User: How does this starting nanobody sit on its target, a DUF306 domain-containing protein from Bacteroidota?

Target sequence: MKQRNNYLLLVLTIILFASCTNKETRTIAGNWEVLTVNDLSSFEYPADFFINLETMKIVGFSGCNRFFGSIKTLDNSLVFDKMGGTRKACPDMTSENLFLMAMQEVKSFSFNNENLQLLNENNEVLITLKSIAEEEEEE

Starting nanobody: EVQLVESGGGLVQAGGSLRLSCVASGITVSSNALAWYRQPPGNERDWVATIYKILSAYADSVKGRFTVSRDNAKNTLYLQMNSLEPEDTATYYCWDHKNKIWGQGTLVTVSS

Backbone model:
Amino acid sequence: MKQRNNYLLLVLTIILFASCTNKETRTIAGNWEVLTVNDLSSFEYPADFFINLETMKIVGFSGCNRFFGSIKTLDNSLVFDKMGGTRKACPDMTSENLFLMAMQEVKSFSFNNENLQLLNENNEVLITLKSIAEEEEEE
Amino acid sequence: EVQLVESGGGLVQAGGSLRLSCVASGITVSSNALAWYRQPPGNERDWVATIYKILSAYADSVKGRFTVSRDNAKNTLYLQMNSLEPEDTATYYCWDHKNKIWGQGTLVTVSS
Repeated sequence: MKQRNNYLLLVLTIILFASCTNKETRTIAGNWEVLTVNDLSSFEYPADFFINLETMKIVGFSGCNRFFGSIKTLDNSLVFDKMGGTRKACPDMTSENLFLMAMQEVKSFSFNNENLQLLNENNEVLITLKSIAEEEEEE
Repeated sequence: EVQLVESGGGLVQAGGSLRLSCVASGITVSSNALAWYRQPPGNERDWVATIYKILSAYADSVKGRFTVSRDNAKNTLYLQMNSLEPEDTATYYCWDHKNKIWGQGTLVTVSS
């Protein structure tokens, strides 16, 4: 008799905990394509990059060159440093240099719907990103 | 017709200053990404500075010495060059990113 009541209370407790886990946790890790740099969206070759939070590294394409760097992040703070890359010259370097300069001004991030926004110290949006699906590579 | 016309180049002693101007027509400098490039004698064209809205970016070789700005009322892009070095000797070009248009250039010669 008494043992059956204890199991009933235990089952009710488990059900309540299950209903609190519906929310999805989003992360800055993974592959990102740049949609805008300070609302400029006309890119011939959009930048893209990969954030690895296990190594605290970023690697990517800045529009002409490959680039790499280090990441420092805590809560919603985000800083890129030790940035380097290849030094190929392209006829138009303007988009790449705006992107790379915007990356150096990043101080934090936020999510807006499905997009990641990188912000400056005044909470102005510097870069808007969409996640790149991790499906296929043909390599 | 988009046109960009640079001016303000000349001969200056090392340590001196110059301000270059780029007068635009057919575009609005406040709403377009604009840049300065330079071509040293016998070399390829190198990026110097870009301005777009709240962003300005500079090549490492000119940071702290050069400032890009614009005057919207005059539809003009500026490059303020301070603490000039002989390595800054080049023809300086204005560039409009949207229309892929160069100006004709203005020569800056820095003597030691």

Advisor: It has no reliably predicted position on the target. All structures and binding changes here are computed rather than measured, and reflect how a structure prediction model rates each mutant's interface. Residues are numbered sequentially along each chain, not by an antibody scheme.

User: What does S56G, in the nanobody's CDR2, do?

Advisor: Computed binding stays about the same. Glycine removes a small polar side chain and frees the backbone, but the nanobody still has no settled pose, so there are no contacts to compare. The starting design remains the baseline.

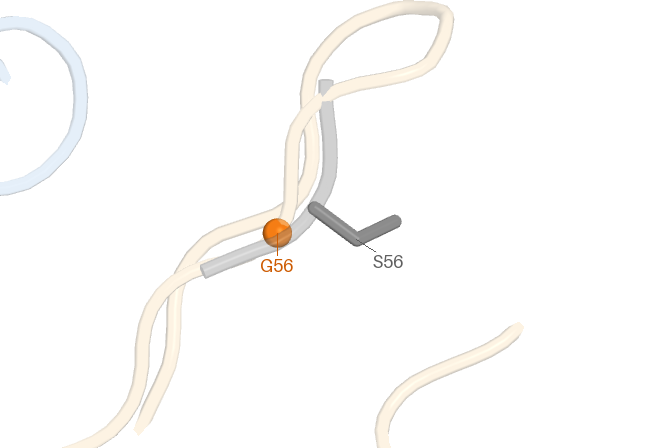
The S56G site, with the old side chain gray and the new residue orange; target residues, blue in these close-ups, are too distant to be drawn here. In every panel, a dashed line is a polar contact in that particular model; the text counts only contacts that most of the models share.

User: And A57S, next door?

Advisor: Computed binding goes up sharply, and this mutant becomes the baseline. The nanobody now takes a defined pose, with Ser57 just grazing Asn97 and Met101 on a target helix. The added hydroxyl may suit that partly polar spot, but such light contact does not explain so large a gain.

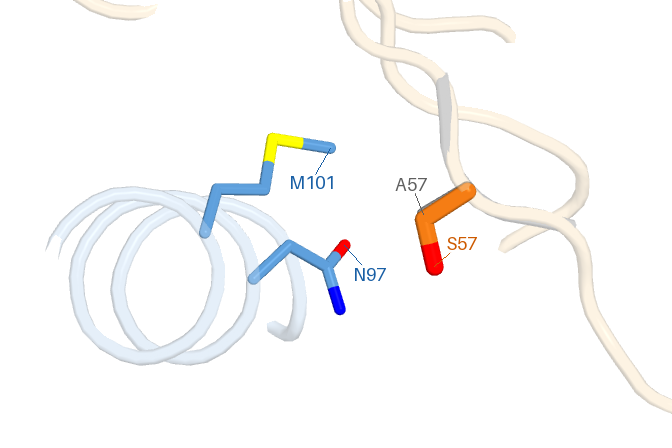
A57S beside target Asn97 and Met101, with the old binder laid onto the new pose.

User: With Ser57 in place, what about Y52F/L55F, both in CDR2?

Advisor: The pair is expected to reduce affinity and is dropped. Tyr52 rests against target Asn38 and Leu98, and Phe52 keeps both and adds Leu40. Leu55 lies against target Met101, while Phe55 also reaches Asn38. Touching more residues is evidently not enough, and the contacts do not reveal which substitution is responsible.

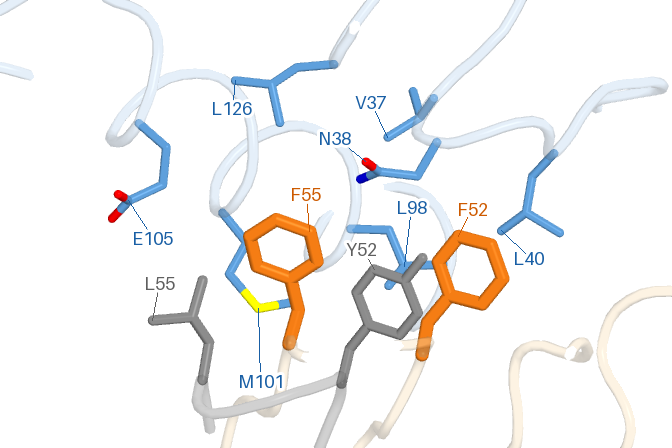
Y52F/L55F among target residues including Asn38, Leu40, Leu98 and Met101.

User: How does A33G/Y52W fare, changing CDR1 and CDR2 together?

Advisor: This mutant is expected to be a stronger binder. Trp52 keeps the tyrosine's contacts with target Asn38 and Leu98 and extends along the helix to Met101, Ala102 and Glu105. Gly33 only brushes target Leu98, which Ala33 presses against. In CDR3, Trp95 gains contact with target Thr94, and Lys98 with target Asp39.

The larger ring plausibly covers the helix better, perhaps with glycine making room, though this mutant cannot separate the two effects. Both substitutions join the baseline.

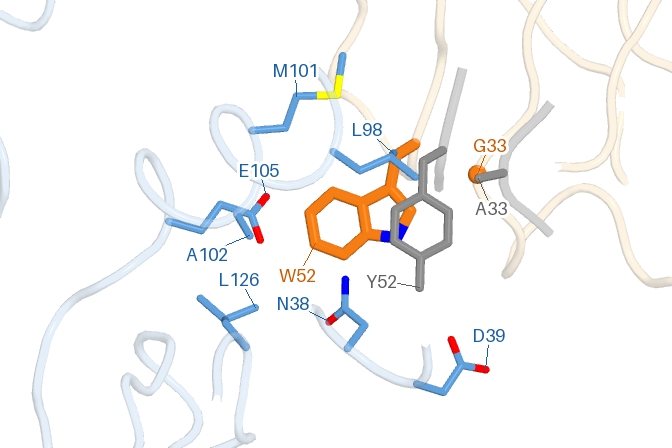
A33G/Y52W with target residues including Asn38, Leu98, Met101, Ala102 and Glu105.

User: What happens with S57N/K98R, in CDR2 and CDR3?

Advisor: Computed binding goes down, so neither is kept. Asn57 forms a hydrogen bond to target Asn97, which serine only grazes, but the nanobody's framework Trp47 loses its own bond to that residue. Arg98 stays against target Leu40 yet gives up the packing and salt bridge that Lys98 makes with Asp39. Either loss could matter, and conserving a charge does not guarantee conserving its salt bridge.

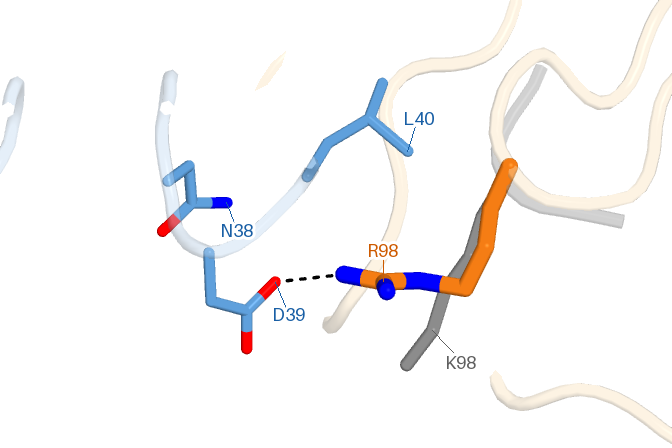
K98R near target Asn38, Asp39 and Leu40.

User: And W52H/H97K, in the same two loops?

Advisor: It is expected to be a much weaker binder, and its placement becomes uncertain. In the baseline, Trp52 spans the helix, while His97 sits against target Thr94, Ser95 and Leu98 and hydrogen-bonds to Ser95. Shrinking one ring and exchanging the other for a flexible, charged chain probably disturbs both patches, though their shares are unknown.

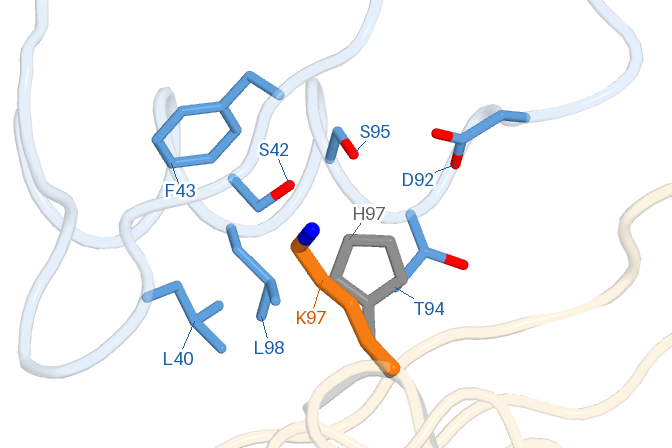
H97K laid onto the baseline pose, near target residues including Thr94, Ser95 and Leu98.

User: What does W52I do by itself?

Advisor: Computed binding falls steeply, leaving no dependable pose. Isoleucine is hydrophobic, but its short, branched side chain probably cannot stretch from target Leu98 to Glu105 as the flat indole does. This single substitution shows that the baseline depends on Trp52.

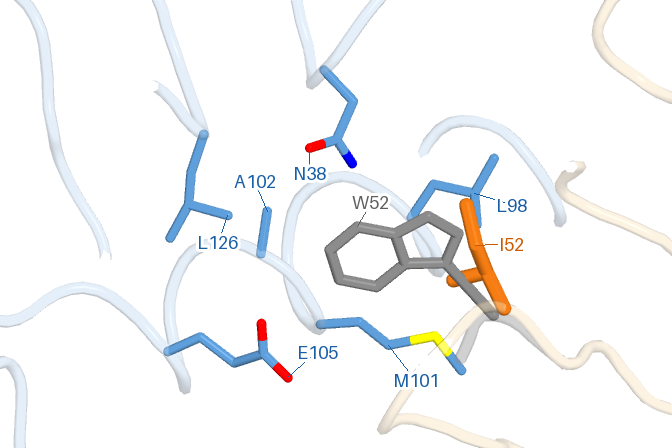
W52I laid onto the baseline pose, with target residues including Leu98, Met101, Ala102 and Glu105.

User: How about L55A, further along CDR2?

Advisor: That is expected to reduce affinity greatly. In the baseline, Leu55 lies against target Met101 and Glu105, whereas the alanine mutant has no clear docking position. A methyl group is probably too short to cover this part of the helix.

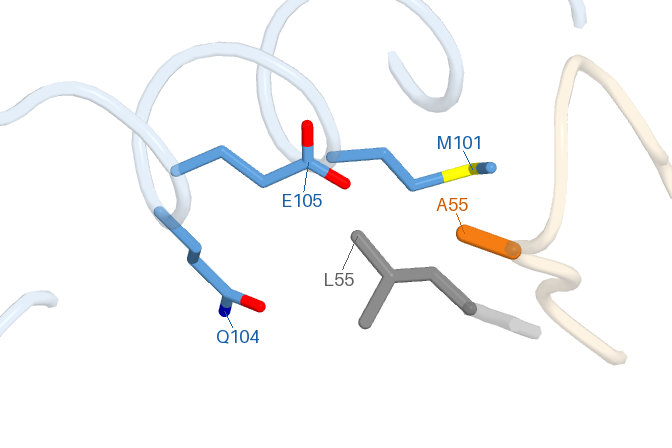
L55A beside target Met101, Gln104 and Glu105.

User: What about T50M, at the beginning of CDR2?

Advisor: Computed binding goes down a long way. Thr50 hydrogen-bonds to target Asn97 and nestles against Asn97, Leu98 and Met101. Met50 touches Thr94, Asn97 and Leu98, but the hydrogen bond is gone. Elsewhere in the nanobody, Trp47 loses its bond to target Asn97, Trp52 its contact with Glu105, and His97 its contact with Leu98. The longer side chain seems to nudge the surrounding interface out of place.

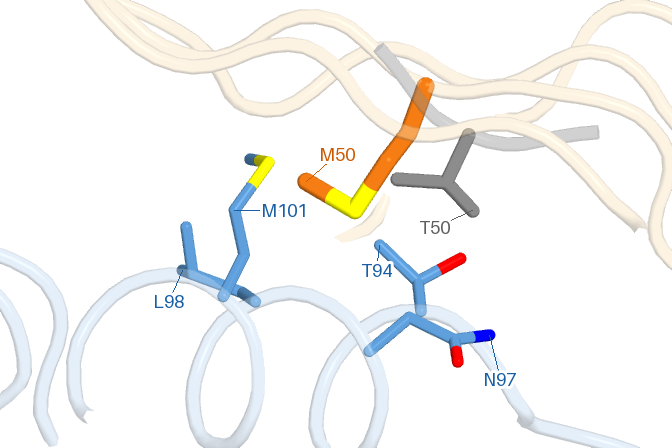
T50M with target Thr94, Asn97, Leu98 and Met101.

User: What does G33Y do in CDR1?

Advisor: A far weaker binder is expected. Gly33 sits just within reach of target Leu98, and with tyrosine there the nanobody cannot be placed reliably. There is probably too little room for an aromatic ring.

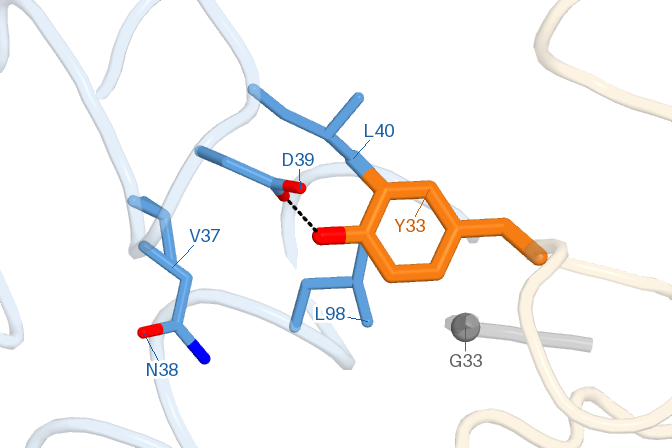
G33Y near target Val37, Asn38, Asp39, Leu40 and Leu98.

User: And A35L/W52N, across CDR1 and CDR2?

Advisor: Computed binding drops heavily, and no trustworthy pose remains. Ala35 lightly touches target Thr94, so leucine might crowd that spot, while the small, polar asparagine lacks the broad face that Trp52 lays on the helix. Given W52I, losing tryptophan could be enough, so the effect of Leu35 is unresolved.

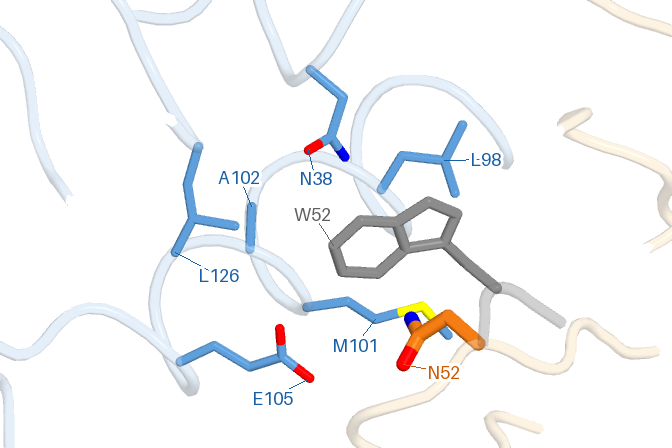
W52N laid onto the baseline pose, near target residues including Asn38, Leu98, Met101 and Glu105.

User: What comes of T50S/W95E, in CDR2 and CDR3?

Advisor: Together they are expected to reduce affinity severely, leaving the pose undefined. Serine keeps a hydroxyl but lacks the methyl that may help Thr50 fit against target Asn97, Leu98 and Met101. Glutamate puts a negative charge where the Trp95 ring covers target Thr94. Lost packing is a plausible cause, but it cannot be assigned to either substitution alone.

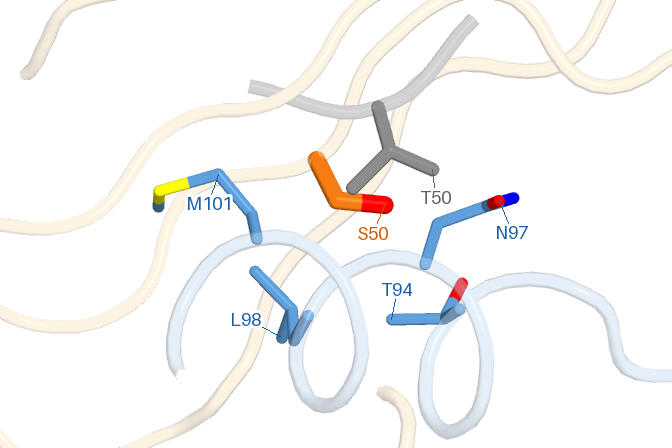
T50S with target Thr94, Asn97, Leu98 and Met101.

User: How does H97L, in CDR3, compare with the baseline?

Advisor: Its computed binding is far lower, and the nanobody has no settled placement. Leucine could in principle pack against target Leu98, but it cannot replace the hydrogen bond from His97 to target Ser95. The site appears to favor a compact polar ring, which also fits the outcome of the mutant carrying Lys97.

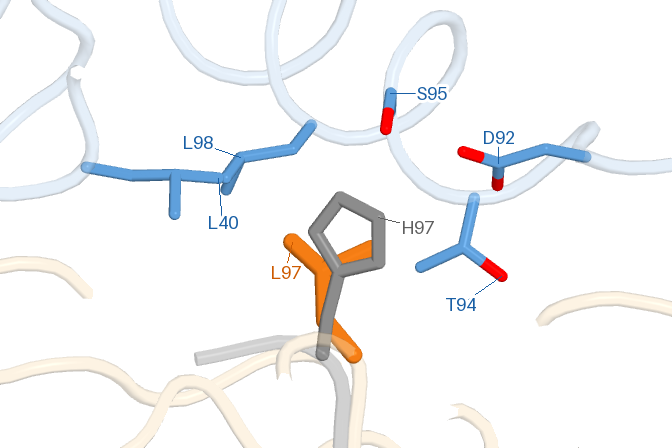
H97L among target Leu40, Asp92, Thr94, Ser95 and Leu98.

User: What about L55Y in CDR2?

Advisor: It is expected to enhance affinity, and it joins the baseline. Tyr55 keeps leucine's contacts with target Met101 and Glu105, adds Gln104, and hydrogen-bonds to Glu105. Nanobody Lys53 now also meets Glu105, and His97 reaches target Leu40. Against that, framework Tyr37 loses a hydrogen bond to the backbone of target Thr94, and framework Lys63 comes near the similarly charged target Arg87.

A ring with a hydroxyl seems well suited to a patch that mixes methionine with polar side chains. Phe55 appears only alongside Y52F, so the hydroxyl's own contribution is not isolated.

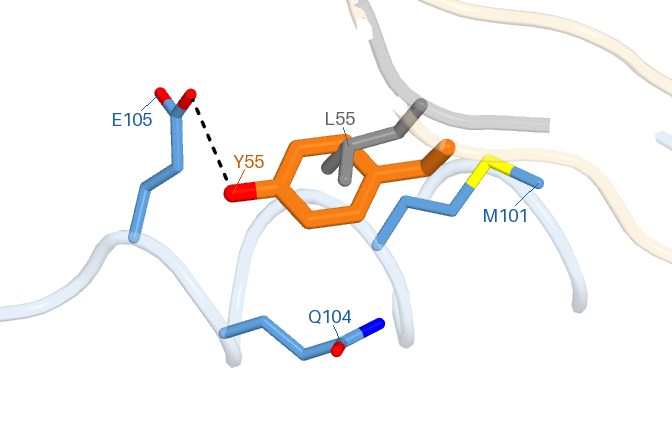
L55Y beside target Met101, Gln104 and Glu105.

User: With Tyr55 in place, what does W52F do?

Advisor: Computed binding goes down sharply. Phe52 still meets target Leu98 and Met101 and picks up Asn38, but it loses the tryptophan's contacts with Ala102 and Glu105. Reach along the helix apparently matters beyond simply being aromatic, and Trp52 stays.

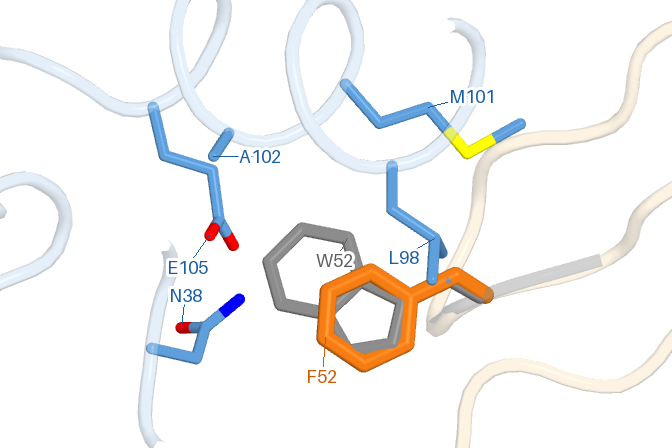
W52F with target Asn38, Leu98, Met101, Ala102 and Glu105.

User: And G33Y on this baseline?

Advisor: Again, the mutant is expected to be a much weaker binder. Glycine skims target Leu98, whereas tyrosine leaves the pose uncertain. Seeing this with either leucine or tyrosine at nanobody position 55 supports the idea that space at position 33 is tight.

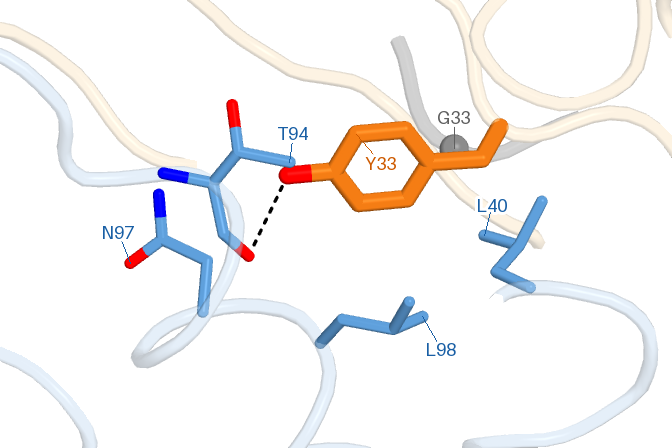
G33Y near target Leu40, Thr94, Asn97 and Leu98.

User: Which design comes out best overall?

Advisor: The A33G/Y52W/L55Y/A57S mutant, which has a confidently modelled interface and is expected to be a far stronger binder than the start.

Its sequence is: EVQLVESGGGLVQAGGSLRLSCVASGITVSSNGLAWYRQPPGNERDWVATIWKIYSSYADSVKGRFTVSRDNAKNTLYLQMNSLEPEDTATYYCWDHKNKIWGQGTLVTVSS

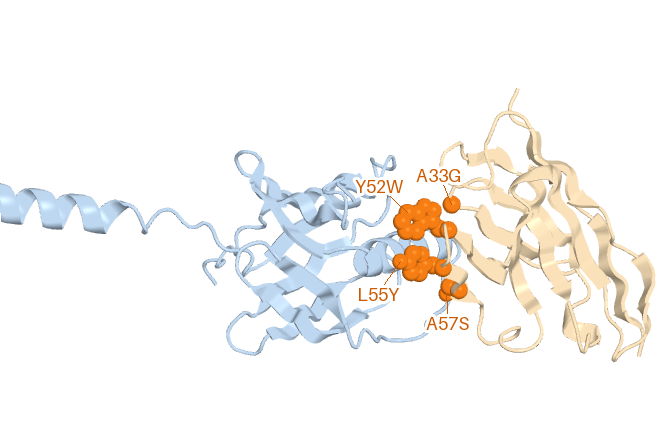
The whole final complex, with the target pale blue, the nanobody pale orange and the side chains that differ from the start as orange spheres.

User: So what does this target want from a binder?

Advisor: The predictions favor broad aromatic cover of the target helix, with nanobody Trp52 over Leu98, Met101, Ala102 and Glu105, and Tyr55 over Met101, Gln104 and Glu105. Trp95 adds packing against target Thr94.

They also favor well-placed polar partners. The nanobody's Trp47 and Thr50 hydrogen-bond to target Asn97, His97 to Ser95, Tyr37 to Thr94, and Tyr55 to Glu105. Salt bridges join its Lys53, Asp60 and Lys98 to target Glu105, Arg87 and Asp39, respectively, though no mutant tests these alone. Serine is strongly preferred to alanine at nanobody position 57, for reasons the contacts leave unclear.

To preserve predicted affinity, keep nanobody position 33 small, and avoid shrinking Trp52, cutting position 55 back to alanine, or trading the hydrogen-bonding Thr50 and His97 for hydrophobic side chains.